# Designing a minibinder for a putative quinol monooxygenase

The target is a putative quinol monooxygenase from Ornithinimicrobium.

Target sequence: MFIVRVAARAKDGAQEQFLQVLREQIEEVPRRYPLCHTYRACVDAVDPQAVLVYEVWVSREAYVEFSRSDYVAQVMSQLSPLMSEQDAAFYEAEPAELPLA

Starting binder: EREYVVNYPHPMKLRFRVNVKGKEVVVRVDVTEDEEGELIARVSAPPLSKEELEELEEELELINPPVGEVVKKFVRELLEELQ

The predicted pose of the binder on its target:
């Protein structure tokens, strides 16, 4: 599994517009890219302008294909004017084994 | 730290956290607008060995263009200095 964690900050006055674009992506990304297991956006409990986007992909290569697509380029053209900060983190990960059920 | 002209739509602070040889390396890209409206990217990373820079270069595919291309130039220039 390949995990992508993006912490974003919306510009003052742009949070609602920013979230509107993200709401569409939550359903659309897994529909377009079946190797996307999880695509969720969460608003920070304390800072309403801070949003965490959490992505789980089957593989690194699946994410790279998505990230380089015309679809992502179009989405970013809508998002980038609405945000001031982006902090992206990338992890290779496997589901943990449970000791005993 | 180095400066680059970038075709990026507006000022932004960007951070990319990548695993290099088992440790987290943060590449920082601060995009600002100069007086003439040109977008300038200031790129930095912590001190890295030649081997760490080579591994970091492989991880740059994770960073979308146009920013990814600026970071690639940054890493390649550092590697050239370590010949």
């Amino acid at each position: 599994m390949f995990i992508v964690r993006v912490a974003a900050r919306a510009k003052d006055g742009a949070q609602e517009q920013f979230l509107q674009v993200l709401r569409e992506q939550i359903e659309e990304v897994p529909r377009r890219y079946p190797l996307c297991h999880t695509y969720r956006a969460c608003v920070d409990a304390v800072d309403p302008q801070a949003v965490l986007v959490y992505e789980v992909w089957v593989s690194r290569e699946a994410y790279v294909e998505f990230s380089r697509s015309d679809y992502v380029a179009q989405v970013m053209s809508q998002l980038s004017p609405l945000m001031s900060e982006q902090d992206a983190a990338f992890y290779e990960a496997e589901p943990a084994e449970l000791p005993l059920a | 730290e180095r400066e680059y002209v970038v075709n990026y739509p507006h000022p932004m602070k960007l951070r990319f956290r990548v695993n290099v040889k088992g440790k987290e390396v943060v590449v920082r890209v601060d995009v600002t607008e100069d007086e003439e409206g040109e977008l300038i990217a200031r790129v930095s990373a912590p001190p890295l060995s030649k081997e760490e820079l080579e591994e970091l270069e492989e991880e740059l595919e994770l960073i979308n263009p146009p920013v990814g291309e600026v970071v690639k130039k940054f890493v390649r220039e550092l590697l050239e200095e370590l010949q």

Every structure and binding effect here comes from computation rather than measurement.

## Round 1: R17Y and E59Y

Problem: Is R17Y with E59Y harmful or helpful?

Solution: Very harmful, the prediction says. In the starting binder, R17 on the second strand forms a salt bridge with target D87, and E59 on the first helix forms another with target R60. Neutral tyrosines can supply neither, which may explain why no reliable bound structure emerges.

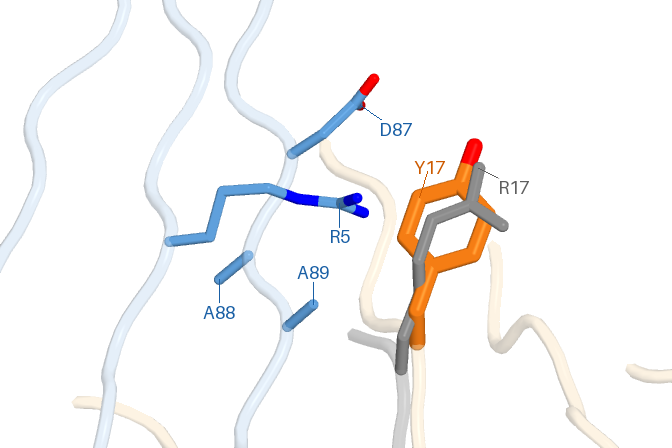
R17Y near target R5, D87, A88 and A89, with the old side chain gray, the new one orange and target residues blue. In every panel, a dashed line is a polar contact in that particular model; some don't hold up in repeat predictions, and the text doesn't count them.

## Round 2: Y8W, R15P, E61I and N64H

Problem: Would a variant carrying Y8W, R15P, E61I and N64H lose grip on the target?

Solution: Yes, its predicted grip loosens greatly, and its placement is uncertain. Binder R15 pairs backbone to backbone with target Q86 and A88, and proline lacks the amide hydrogen that pairing needs. Isoleucine also forfeits binder E61's salt bridge to target R60. Both are plausible causes, but neither is isolated.

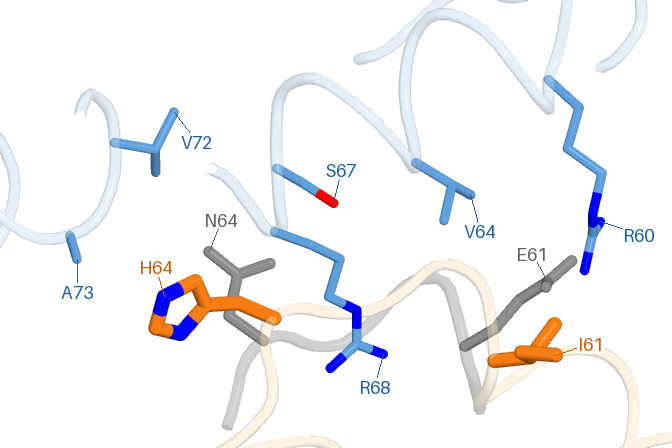
N64H and E61I laid onto the earlier pose, near target R60, V64, S67 and R68.

## Round 3: K13R, R17E, L60F and L62F

Problem: Should K13R, R17E, L60F and L62F together bind worse than the running best?

Solution: Yes, far worse in the prediction, with no dependable binding arrangement. R17E brings a negative charge toward target D87, probably turning attraction into repulsion, though the other swaps may contribute.

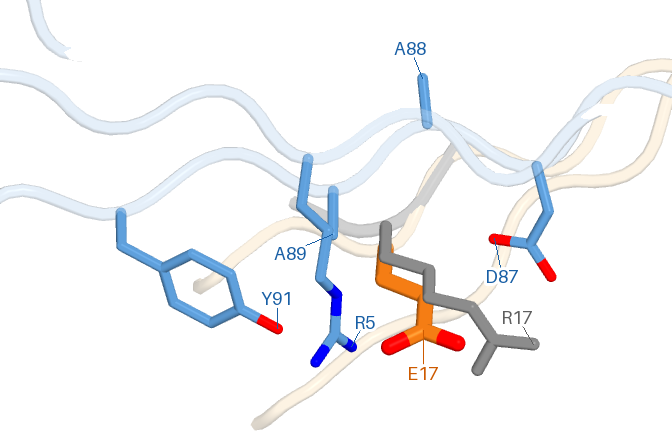
R17E laid onto the earlier pose, near target R5, D87, A89 and Y91.

## Round 4: H10Q and L62F

Problem: Do H10Q and L62F make a weaker or stronger partner?

Solution: Weaker, by prediction. In the binder's loop, Q10 keeps histidine's hydrogen bond to the target's S80 backbone and adds one to target K11, but stops packing against S80. On the helix, F62 meets the same target residues as leucine: F2, R60, Y63 and F90. The ring may fit less comfortably, but the contacts leave the cause unclear.

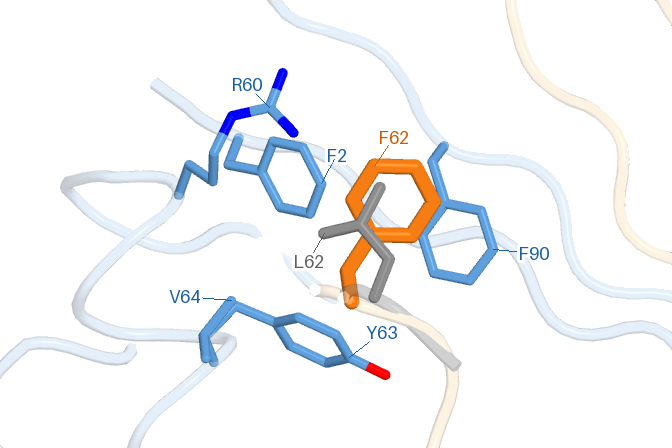
L62F among target F2, R60, Y63, V64 and F90.

## Round 5: F16L and E58D

Problem: Is F16L with E58D harmful or helpful?

Solution: Very harmful, as modelled. Binder strand position 16 only grazes the target with either residue, while D58 loses a backbone hydrogen bond to target R60. Elsewhere, binder M12 leaves target S80 and M83, and binder N64 loses its bond to target S67. These scattered losses suggest a shifted fit.

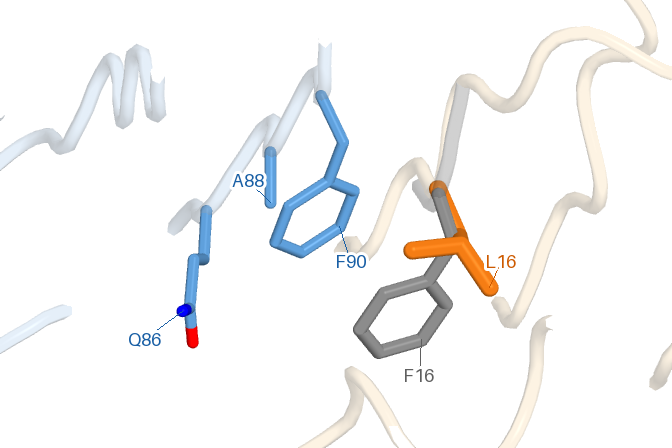
F16L near target Q86, A88 and F90.

## Round 6: E59Q and N64L

Problem: Would E59Q and N64L cost the binder its grip?

Solution: No, the predicted grip is about the same. Binder Q59 replaces the salt bridge to target R60 with a hydrogen bond. Loop residue L64 gives up its bond to the target's S67 backbone but packs against S67 and M76. Either the old bonds are dispensable or the changes offset each other. The starting design remains the running best.

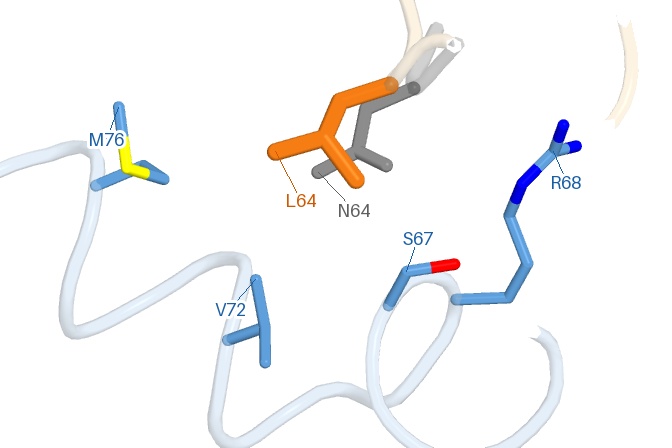
N64L near target S67, R68, V72 and M76.

## Round 7: F16V and R17H

Problem: Should the F16V and R17H variant bind worse than the running best?

Solution: Yes, it is expected to bind far worse. Binder V16 packs against target F90, and H17 keeps the backbone pairing, but the salt bridge to target D87 becomes a hydrogen bond. Binder residues 12, 58 and 64 also lose contacts. Losing the charge, the ring at 16, or both could be responsible.

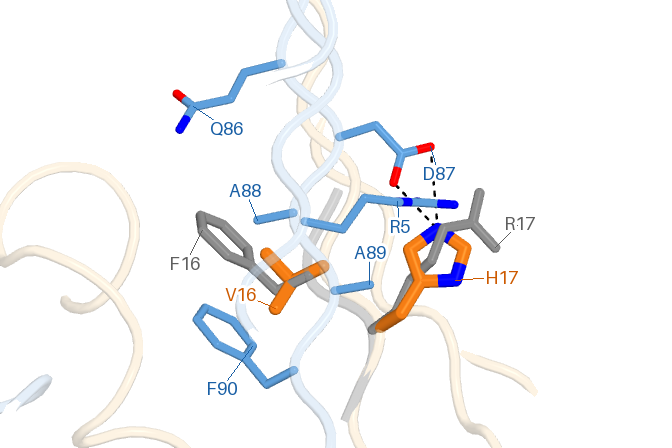
R17H and F16V near target D87, A88, A89 and F90.

## Round 8: E58P

Problem: Is the E58P variant a weaker or stronger partner?

Solution: Neither, the model suggests, so the running best stays. Proline loses this helix position's backbone hydrogen bond to target R60 at no evident cost. That bond's loss alone is therefore unlikely to explain round 5.

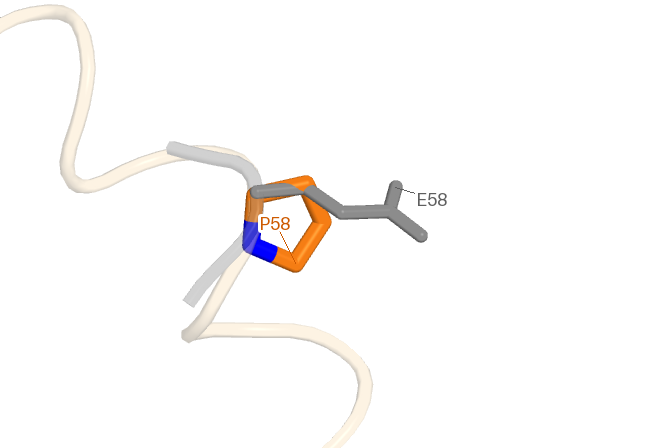
E58P, with no target residue close enough to be drawn.

## Round 9: M12L and F16Y

Problem: Is M12L with F16Y harmful or helpful?

Solution: Helpful, by prediction, and this becomes the running best. Binder L12 still packs against target M83 and S84, trading S80 for E85, which binder K13 now touches too. Y16 keeps the aromatic ring, adds a hydroxyl and brushes target F90 as well as Q86 and A88. The strand may sit more snugly, but neither swap can claim the credit alone.

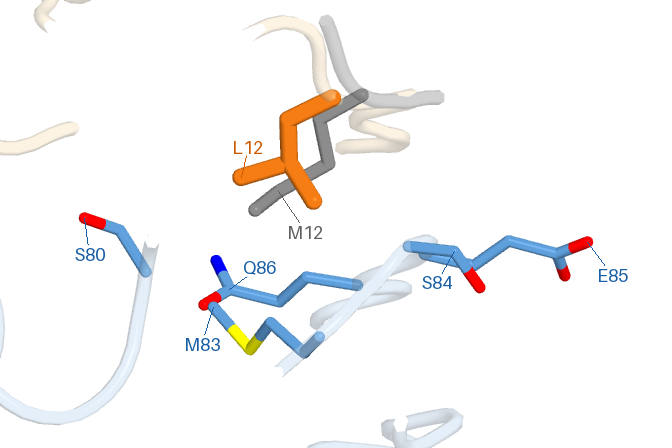
M12L near target S80, M83, S84 and E85.

## Round 10: R17L

Problem: If the R17L variant were made, would it lose grip?

Solution: Yes, its computed grip loosens sharply. Leucine keeps the backbone bonds to target A88 and F90 and the packing on A89, but loses both the salt bridge and the packing with D87. This lone swap suggests that arginine's reach and charge matter, despite the like charge of nearby target R5.

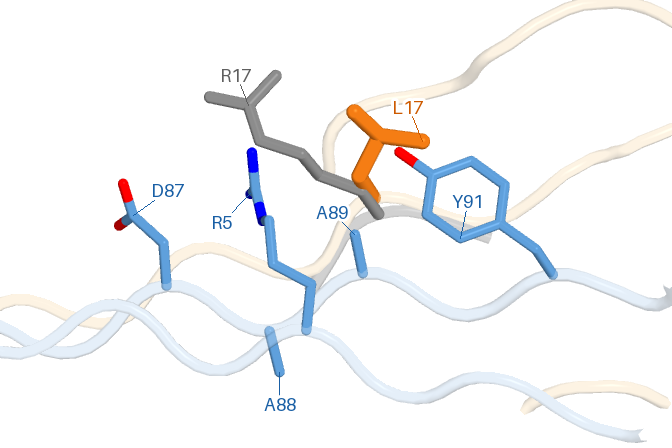
R17L near target R5, D87, A88 and A89.

## Round 11: Y8W and P65K

Problem: Should Y8W with P65K bind worse than the running best?

Solution: Yes, worse in the prediction. Binder loop residue 8 loses its faint touch on target M76 and S80, and binder N64 loses its bond to target S67, although Y16 gains contacts. On the binder's second helix, K65 only skims target R68, as proline does. Like charges there, or a looser helix start, might hurt, but the contacts settle little.

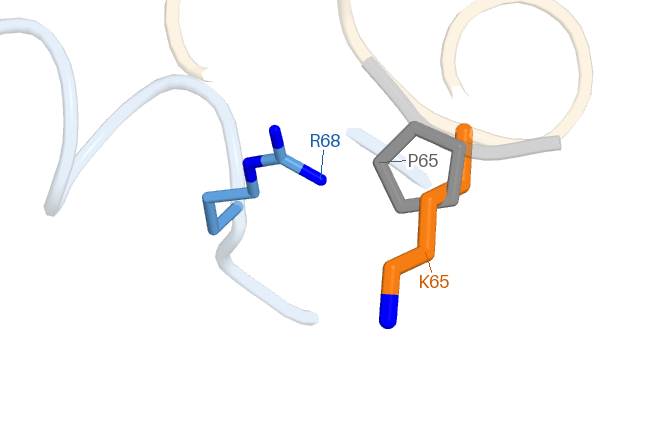
P65K near target R68.

## Round 12: L12S

Problem: Does L12S make a weaker or stronger partner?

Solution: Neither, as computed, and leucine stays. Serine gives up the packing against target M83, S84 and E85, and binder K13 and L14 lose packing too. Bulk at 12 thus seems optional, hinting that Y16 matters more in round 9.

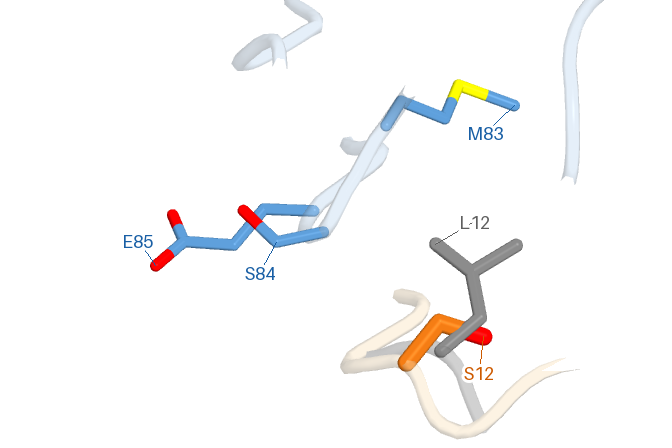
L12S near target M83, S84 and E85.

## Round 13: R17Y, E58I, E61Q and L62I

Problem: Is combining R17Y, E58I, E61Q and L62I harmful or helpful?

Solution: Very harmful in the model, which cannot place the binder with confidence. The swaps remove the charges that pair with target D87 and R60 and reshape the residue packed against target F2 and F90. Given round 10, losing binder R17 may be enough to explain a large drop.

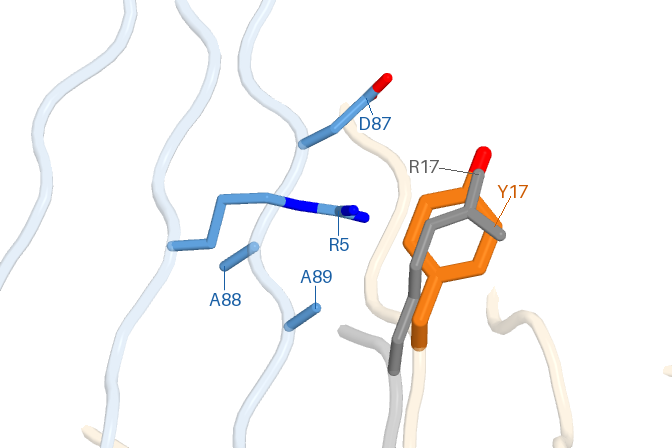
R17Y near target R5, D87, A88 and A89.

## Round 14: H10N

Problem: Would the H10N variant lose grip on the target?

Solution: No, its predicted grip tightens, making it the running best. Going into this round, binder H10 only packs against target P81. Asparagine instead packs against target S80 and hydrogen-bonds to both its backbone and its side chain. The short amide seems well matched to serine; the longer glutamine of round 4 bonds to S80 only through the backbone.

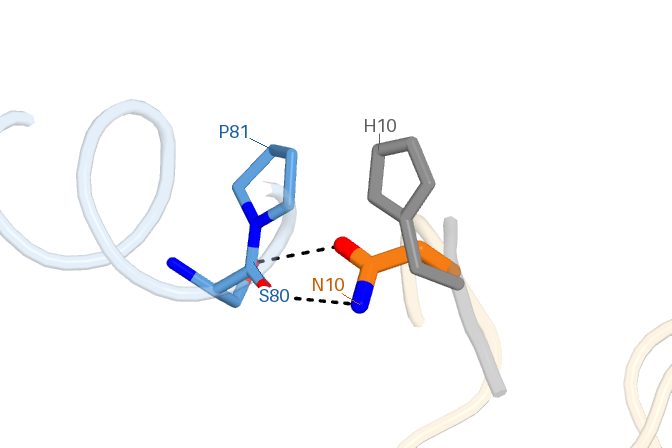
H10N near target S80 and P81.

## Round 15: E58W

Problem: Should E58W bind worse than the running best?

Solution: No, the prediction is about the same, and glutamate stays. Tryptophan keeps the backbone hydrogen bond to target R60 and adds no contact. As with proline, the side chain here seems to matter little.

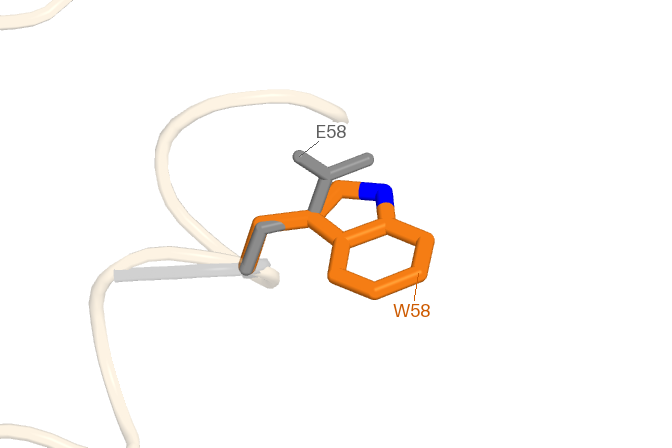
E58W, with no target residue near enough to be shown.

## Round 16: L14M, R15K, F74Y and E80R

Problem: Do L14M, R15K, F74Y and E80R make a weaker or stronger partner?

Solution: Stronger, by prediction, and all four are kept. Binder M14 and K15 preserve the contacts with target Q86, D87 and A88, while Y74 and R80, on the binder's second helix, make no lasting target contact. Binder Y16 gains a hydrogen bond to target Q86 and packing on A88, and N10 now touches target P81. Against that, binder K13 lets go of target E85, and R17 and V18 lose contacts with target F90. The gain may be indirect and cannot be assigned to one swap.

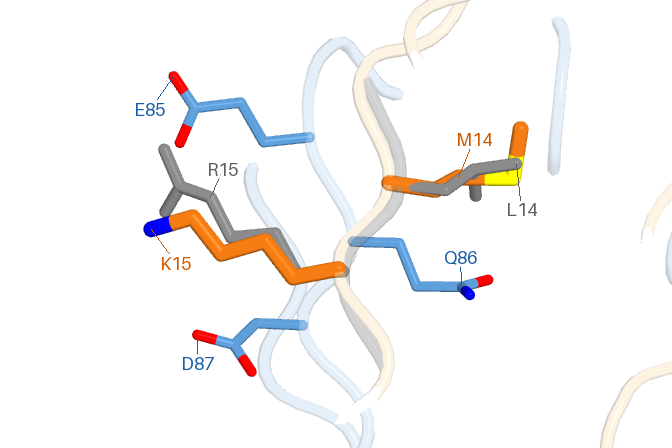
R15K and L14M near target E85, Q86 and D87.

## The resulting design

The round 16 design is the overall best, carrying H10N, M12L, L14M, R15K, F16Y, F74Y and E80R. It is predicted to bind far better than the start, with a confidently modelled interface.

Final binder: EREYVVNYPNPLKMKYRVNVKGKEVVVRVDVTEDEEGELIARVSAPPLSKEELEELEEELELINPPVGEVVKKYVRELLRELQ

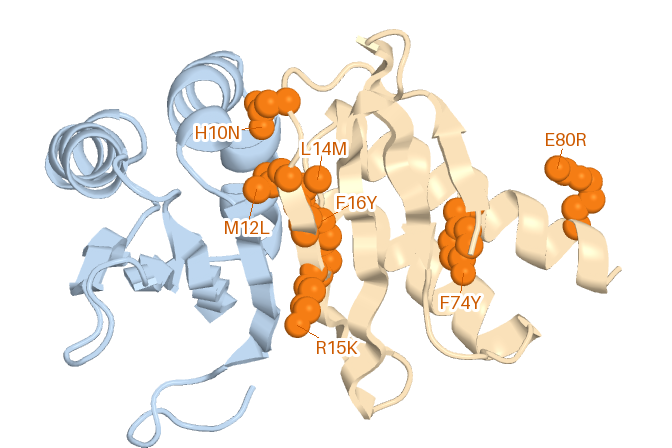
The whole final complex, with the target pale blue, the binder pale orange and side chains that differ from the start as orange spheres.

## What this target wants

The predictions favor a binder strand whose positions 13, 15 and 17 pair with the target backbone from S84 to A88. The clearest side-chain preferences are arginine at 17, facing target D87, and asparagine at 10, bonding to target S80. An aromatic residue at 16, ideally tyrosine, also looks favorable, though it is never tested alone.

On the binder's first helix, the favored design keeps E61 paired with target R60 and L62 against target F2, R60 and F90. Binder E59 also pairs with R60, but may tolerate glutamine. Binder positions 12 and 58 appear forgiving.

Above all, the predictions argue against replacing binder R17 with a neutral or acidic residue. More tentatively, since these swaps come only in combinations, they discourage proline in the pairing strand, smaller aliphatic residues at 16, and phenylalanine or isoleucine at 62.